Interviewer: How does a binder displace water from a site that mixes charged and oily side chains across helices and loops? That is the problem posed by this DUF1877 family protein from Actinomycetes.

The target is: MSINGNWLRVTPAELARAKDDLDWAEEFVQAAVAAEDERLCGTDKAWQAFEFLLERRGFDIEIAYGAESFVETPDLDPDDEEFVEPEVDWGYGPPRYLTPEQVATAATELAGLTEDDLIRGVDPAELTRAQIYPDVWDRPDELRWVTHHLPYVQDYFAAAAKDGDAIICWLD

The starting nanobody is: EVQLVESGGGLVQPGRSLTLSCAASGFLRSFNLVGWYRQAPGKQRELVAAIIDGRTSYADSVKGRFTISRDNAKNSIYLQMNSLRPEDTALYYCAASNFIFGESYWGQGTQVTVSS

Predicted structure:
């Protein structure tokens, strides 16, 4: 199973359009992917580990997943313990987003970190016990593979914040 | 496989308080829905409290008395139950949903009995 984390920077107007018409948003994102649009970024398979390391540092904003939902998450069916499929699915779940304000806050908080900050005091077994995707944490240097993304993520969020952009987030 | 384990149930007198805890074995932040459900003898399981994408929801019968919270750093979900009544007697279940992996999980339940 390969699950990749994706971001697309969008203007506030584009976010508003996406919130109003999610079919348009999906087509818009697919066109950006096909064009290898410069507004795209991602963490490949590192999205969950990156989020985990950020949480350990006190980040409250879920930048890898996206903090805001476009659609309501269905409630559980207490009489039928089966999973309830979301109505919108862009691969591994519905899309989510970060508002321009969340992007700006995240950019500031990210700018203060180094790669070493993310892994200081981290035992890779913590990720295994938390069942963090992908299950590779018994291998040497896998934490460095995750933290290698940090400079690119910092640059991406800084550029987004400078332009007042939001970010659409999805997993596929 | 994520496991949810409830604790904190017991026998209490009406008007007293209990805190239920639910320990998750996975990365709790990845669950966009976490909640508490209960089932009294002879009744259907019902929602008590949930956090869904950051929004709280409560059954009308518990509003103002119960508070749900989550602590992602501790992989734990809590239910603070104040001003307990005999009608709150039930088996209380912790539940969580992760649509990223297409998974829903339920605990085995912890019994709360409110009796004089």

Designer: Everything I say about structure and binding comes from computation, not measurement. Numbering runs sequentially along each chain, and “the template” means the best design so far.

Interviewer: Would the binder swap F27R loosen its grip?

Designer: Yes, its predicted grip loosens. In CDR1, F27 lies against target Q48, E51, F52, E55 and I132. With arginine, the binder cannot be placed reliably, suggesting that nearby acids don't compensate for losing the ring.

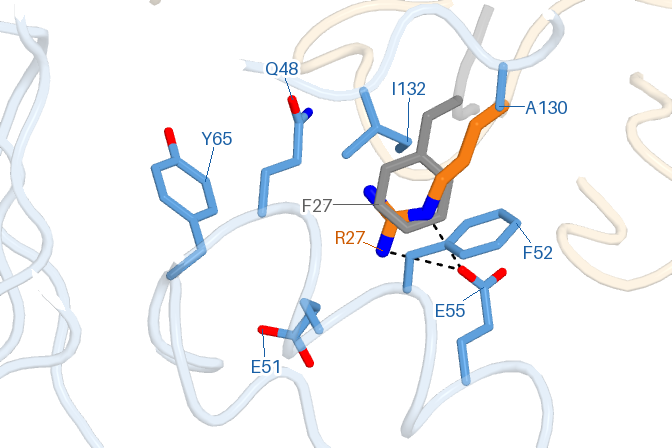
F27R near target F52 and I132, with the old side chain gray, the new orange and target residues blue. Here and below, any dashes link polar atoms that lie close in one sampled model; the discussion ignores those that don't recur across predictions.

Interviewer: Would you expect G26A with L33M to destabilise the complex?

Designer: No, stability likely stays about the same, so the template stands. Binder position 26 only grazes the target either way, while 33, also in CDR1, trades target D75 and L76 for F83.

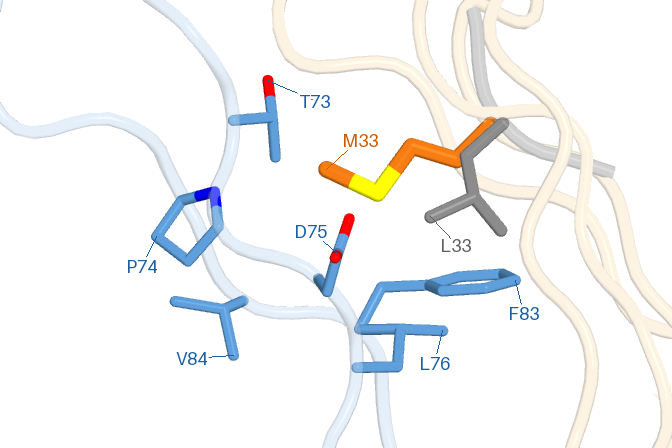
L33M near target D75, L76 and F83.

Interviewer: Is R29K with F101Y harmful or helpful?

Designer: Very harmful, the predictions say. Binder R29 forms salt bridges with target E51 and E55, and F101 in CDR3 nestles against target I3, W47 and Y133. The mutant has no dependable placement, and either swap could be responsible.

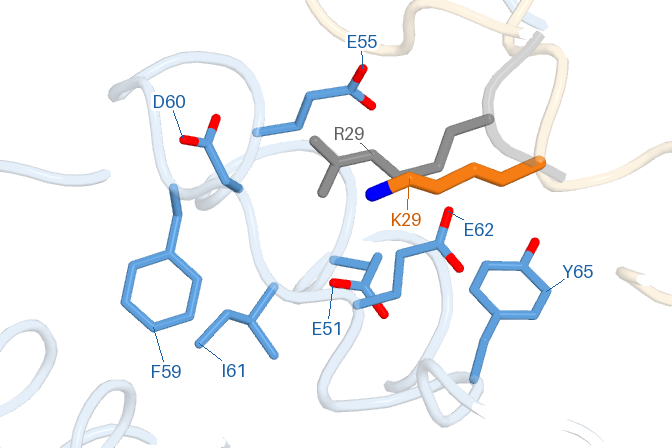
R29K near target E51, E55 and E62.

Interviewer: Does F27V with R29G give the target a stronger partner?

Designer: No, a far weaker one is expected, with no trustworthy binding geometry. CDR1 loses both its broad aromatic contact and its salt bridges, so I can't divide the blame.

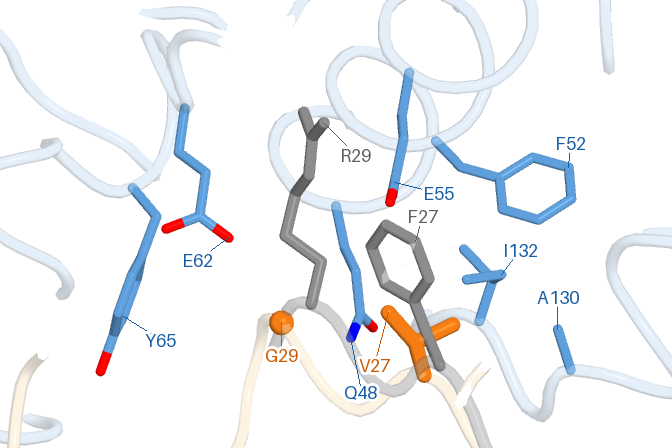
F27V and R29G near target F52, E55 and E62.

Interviewer: How does G54K with I100V look for binding?

Designer: Promising: predicted binding improves, and this becomes the template. In CDR2, lysine pairs with target E68 where glycine had no lasting contact. In CDR3, valine keeps target L171 but exchanges Y65 for W47. The charge pair may explain the gain, though it isn't isolated.

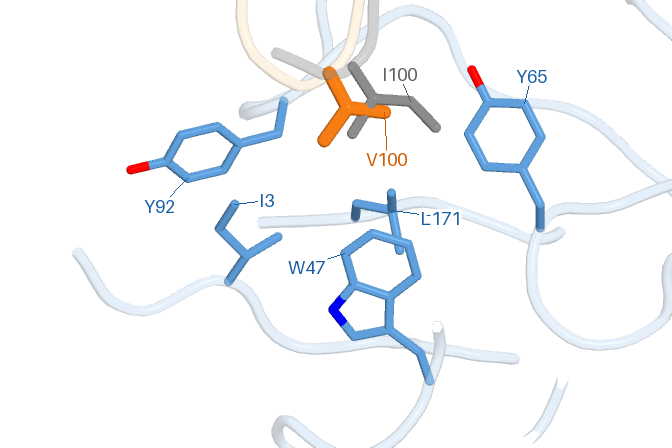
I100V near target W47, Y65 and L171.

Interviewer: Does the mutant with R55S and S97A retain less affinity?

Designer: Yes, it is predicted to retain less. In CDR2, R55 bridges to target E72 and D75 and hydrogen-bonds to the T73 backbone; short, neutral serine loses all that. Binder position 97 touches target F83 either way, making the arginine the likelier loss.

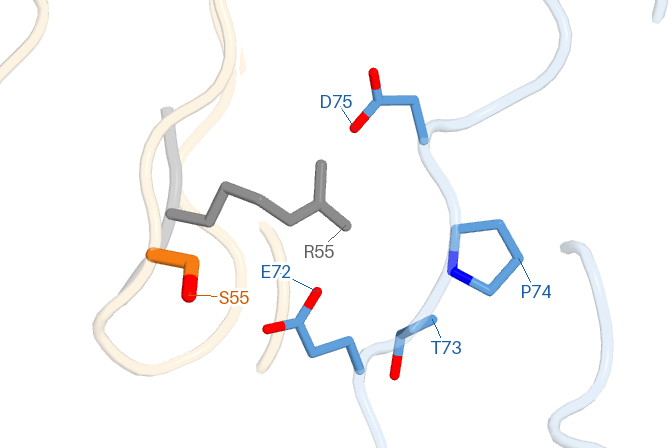
R55S near target E72, T73 and D75.

Interviewer: Would a mutant with N32K and L33K lose grip?

Designer: No, its modelled grip tightens, and both CDR1 swaps join the template. Unlike the unengaged asparagine, K32 pairs with target E62, though it also rests against the target's positive R96. K33 leaves target L76 to reach D80, F83 and the V84 backbone. Lysine plausibly suits this loop by offering a charged tip on a hydrocarbon stem. The whole binder also shifts, which complicates assigning credit.

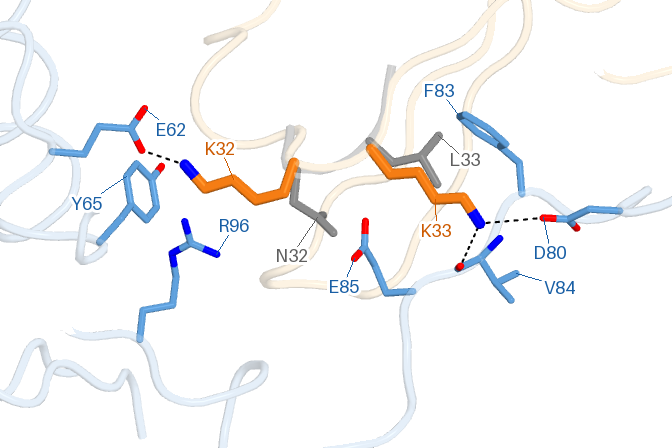
N32K and L33K near target E62, D80, F83 and R96.

Interviewer: Would S57T with S97A destabilise the complex?

Designer: Yes, it is likely destabilised. Binder position 57 lets go of target L76. Alanine at 97 still touches target F83 but, lacking a hydroxyl, loses serine's hydrogen bonds to that residue's backbone and to E85. Either loss could matter.

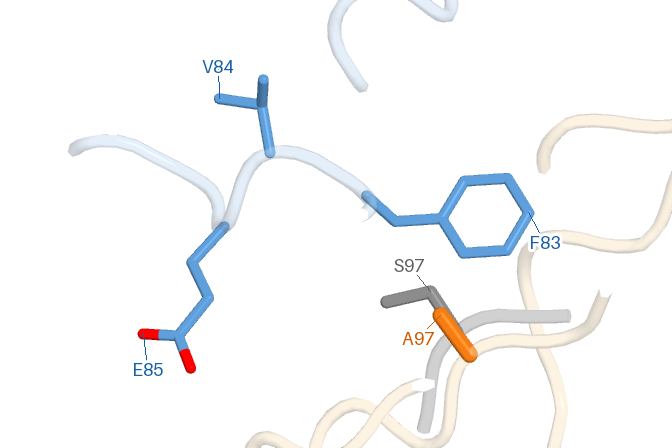
S97A near target F83, V84 and E85.

Interviewer: Does G26I with V100Y harm or help the complex?

Designer: It is predicted to harm it. Binder position 26 stays peripheral, while tyrosine at 100 keeps target L171 but moves from W47 to Y65. Binder F27 and S30 lose their packing and hydrogen bond, respectively, with that same Y65, so perhaps the bulky ring disturbs its neighbours.

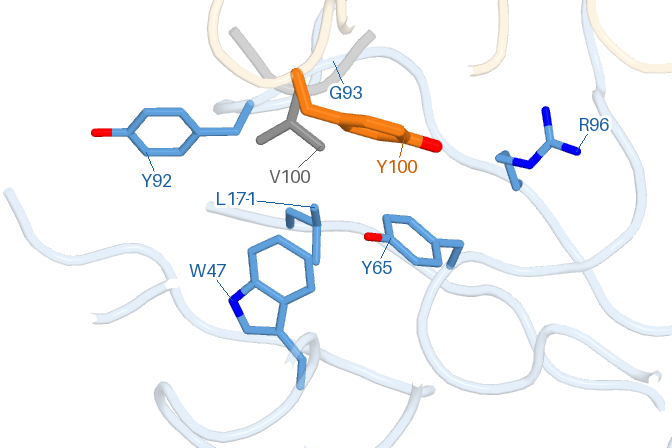
V100Y near target W47, Y65 and L171.

Interviewer: Could you check whether G35N with F99M makes a stronger partner?

Designer: It makes a weaker one, by prediction. In CDR3, F99 spans target Y65, E85, P94 and R96, whereas methionine settles on F83. Binder position 35 loses only a glancing touch, so I suspect the missing ring, without excluding the asparagine.

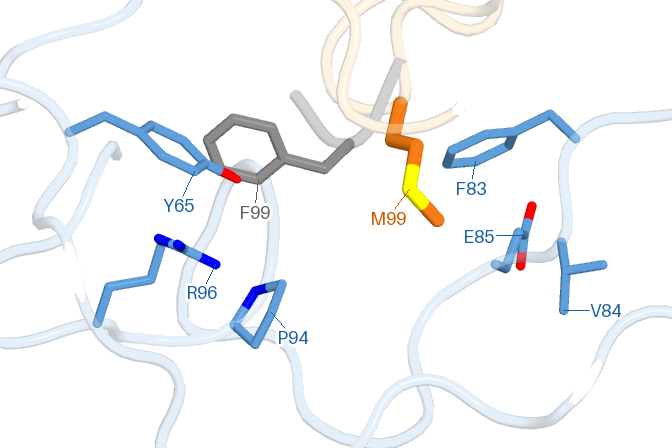
F99M near target Y65, F83, P94 and R96.

Interviewer: How does V34K with A50W look?

Designer: Poor; computed binding deteriorates. Binder K34 finds no steady partner where valine brushed target F83. W50 gains packing on target D75 and L76, but contacts elsewhere disappear, including binder S97's hydrogen bond to target E85. The local contacts alone don't explain the decline.

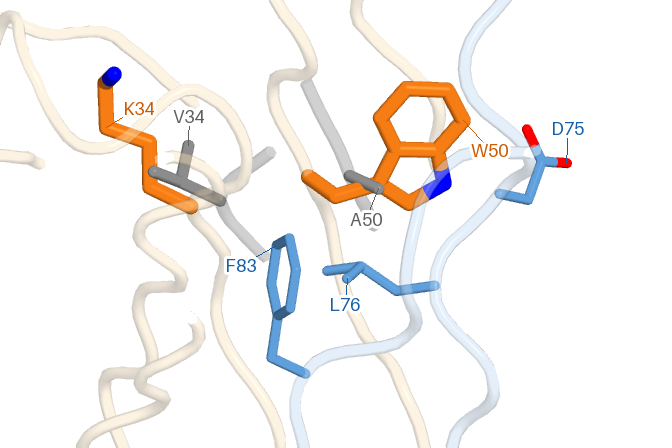
V34K and A50W near target D75, L76 and F83.

Interviewer: Does V100I retain less affinity than the template?

Designer: No, it is predicted to hold more, and becomes the template. The restored isoleucine keeps target W47 and L171, adds Y65 and Y92, and makes a backbone hydrogen bond with G93. Its extra carbon seems to fill this hydrophobic patch better. That hints that G54K drove the earlier joint gain, although the binder has since shifted.

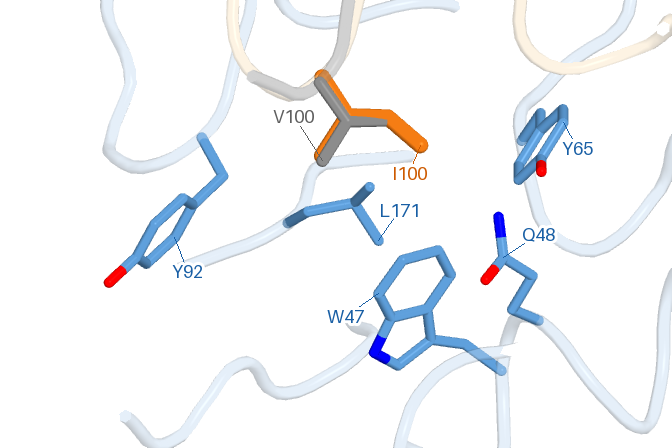
V100I near target W47, Y65, Y92 and L171.

Interviewer: Would K32N lose grip on the target?

Designer: Yes, its predicted grip loosens greatly. Asparagine gives up the salt bridge to target E62 and the packing on R96, and binder R29 loses its own bridge to E62. This lone swap suggests that lysine is valuable despite the like charge nearby.

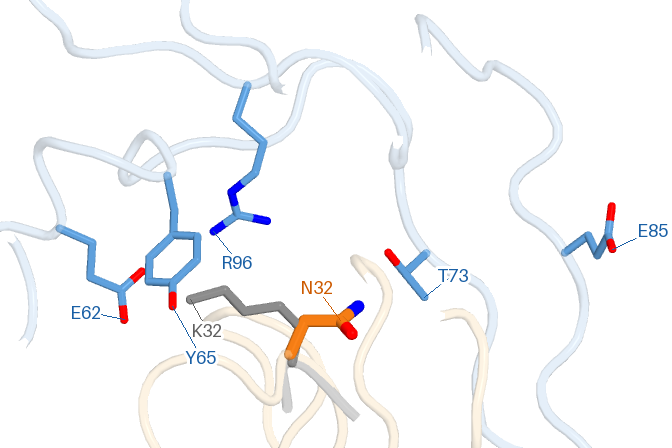
K32N near target E62 and R96.

Interviewer: Would you expect R29K with K54G to destabilise the complex?

Designer: Yes, likely severely. Binder R29 bridges to target E51, E55 and E62 and hydrogen-bonds to the F59 backbone; lysine merely rests against E62. G54 loses target E68 and the A67 backbone. Both swaps may contribute, but lysine apparently cannot copy the bonding of arginine's broad, flat tip.

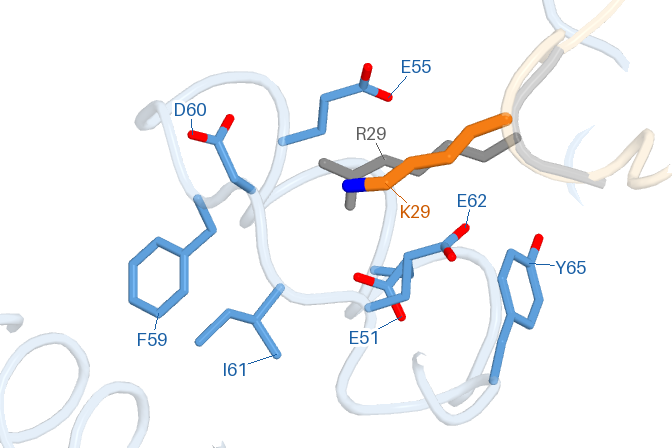
R29K near target E51, E55, F59 and E62.

Interviewer: Is F99Y harmful or helpful?

Designer: Very harmful, as modelled. The ring keeps target P94 but leaves Y65, E85 and R96 for P86 and G93, and binder S30 loses its hydrogen bonds. Perhaps the original niche cannot accommodate the added hydroxyl.

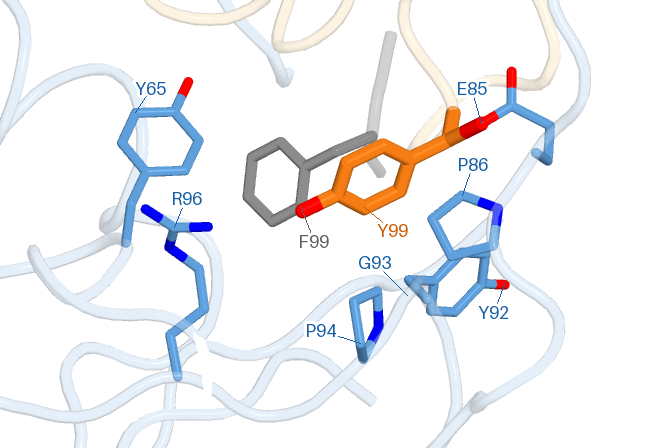
F99Y near target Y65, P86, P94 and R96.

Interviewer: Does S30R with G35Y give the target a stronger partner?

Designer: No, a far weaker one is predicted, and its placement is uncertain. Binder S30 hydrogen-bonds to target Q48 and Y65, while G35 just skims target F83. Both replacements are much larger, so crowding at either position is plausible.

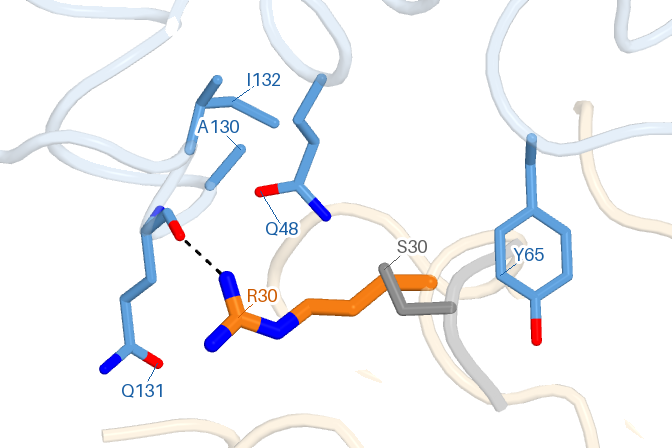
S30R near target Q48 and Y65.

Interviewer: How does F27L look for binding?

Designer: Very poor; predicted binding falls sharply. Binder F27 now touches target Y65 alongside its original partners, with a backbone hydrogen bond to A130. Leucine yields no reliable arrangement, suggesting that hydrophobicity alone cannot replace a broad aromatic face.

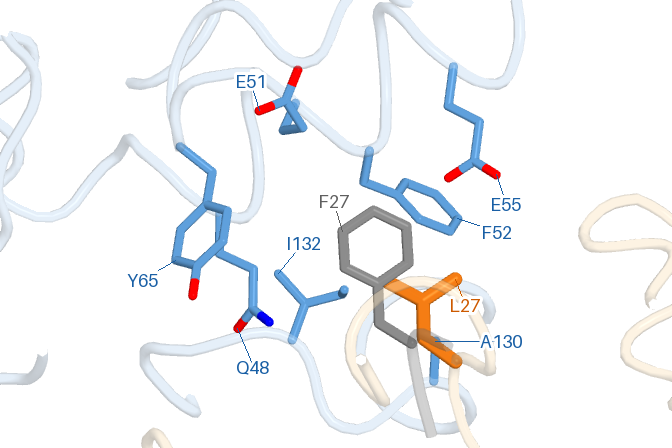
F27L near target F52, Y65 and I132.

Interviewer: Which design ranks best overall?

Designer: The one carrying N32K, L33K and G54K, with position 100 back at isoleucine. It is predicted to bind far better than the start, with a confidently modelled interface.

Its sequence is: EVQLVESGGGLVQPGRSLTLSCAASGFLRSFKKVGWYRQAPGKQRELVAAIIDKRTSYADSVKGRFTISRDNAKNSIYLQMNSLRPEDTALYYCAASNFIFGESYWGQGTQVTVSS

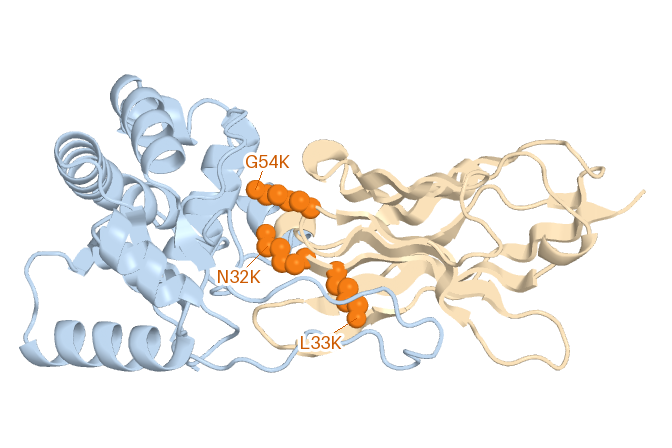
The final complex, with the target pale blue, the binder pale orange and side chains differing from the start as orange spheres.

Interviewer: What does this target want from a binder?

Designer: The predictions favor positive side chains placed within reach of particular acids: binder R29 at target E51, E55 and E62, and binder lysines 32, 33 and 54 at target E62, D80 and E68 respectively. Among those lysines, only K32 is tested alone.

They also favor closely fitted hydrophobic shapes, with phenylalanine at binder 27 and 99 and isoleucine at 100, all touching target Y65. Paired swaps give more tentative support to keeping the binder's small hydrogen-bonding S30 and S97, along with R55 and F101.

They argue against exchanging the ring at 27 for a charge, and perhaps against bulk at 30 or 35. Even conservative swaps deserve caution here, since leucine at 27 and tyrosine at 99 each carry a large predicted cost.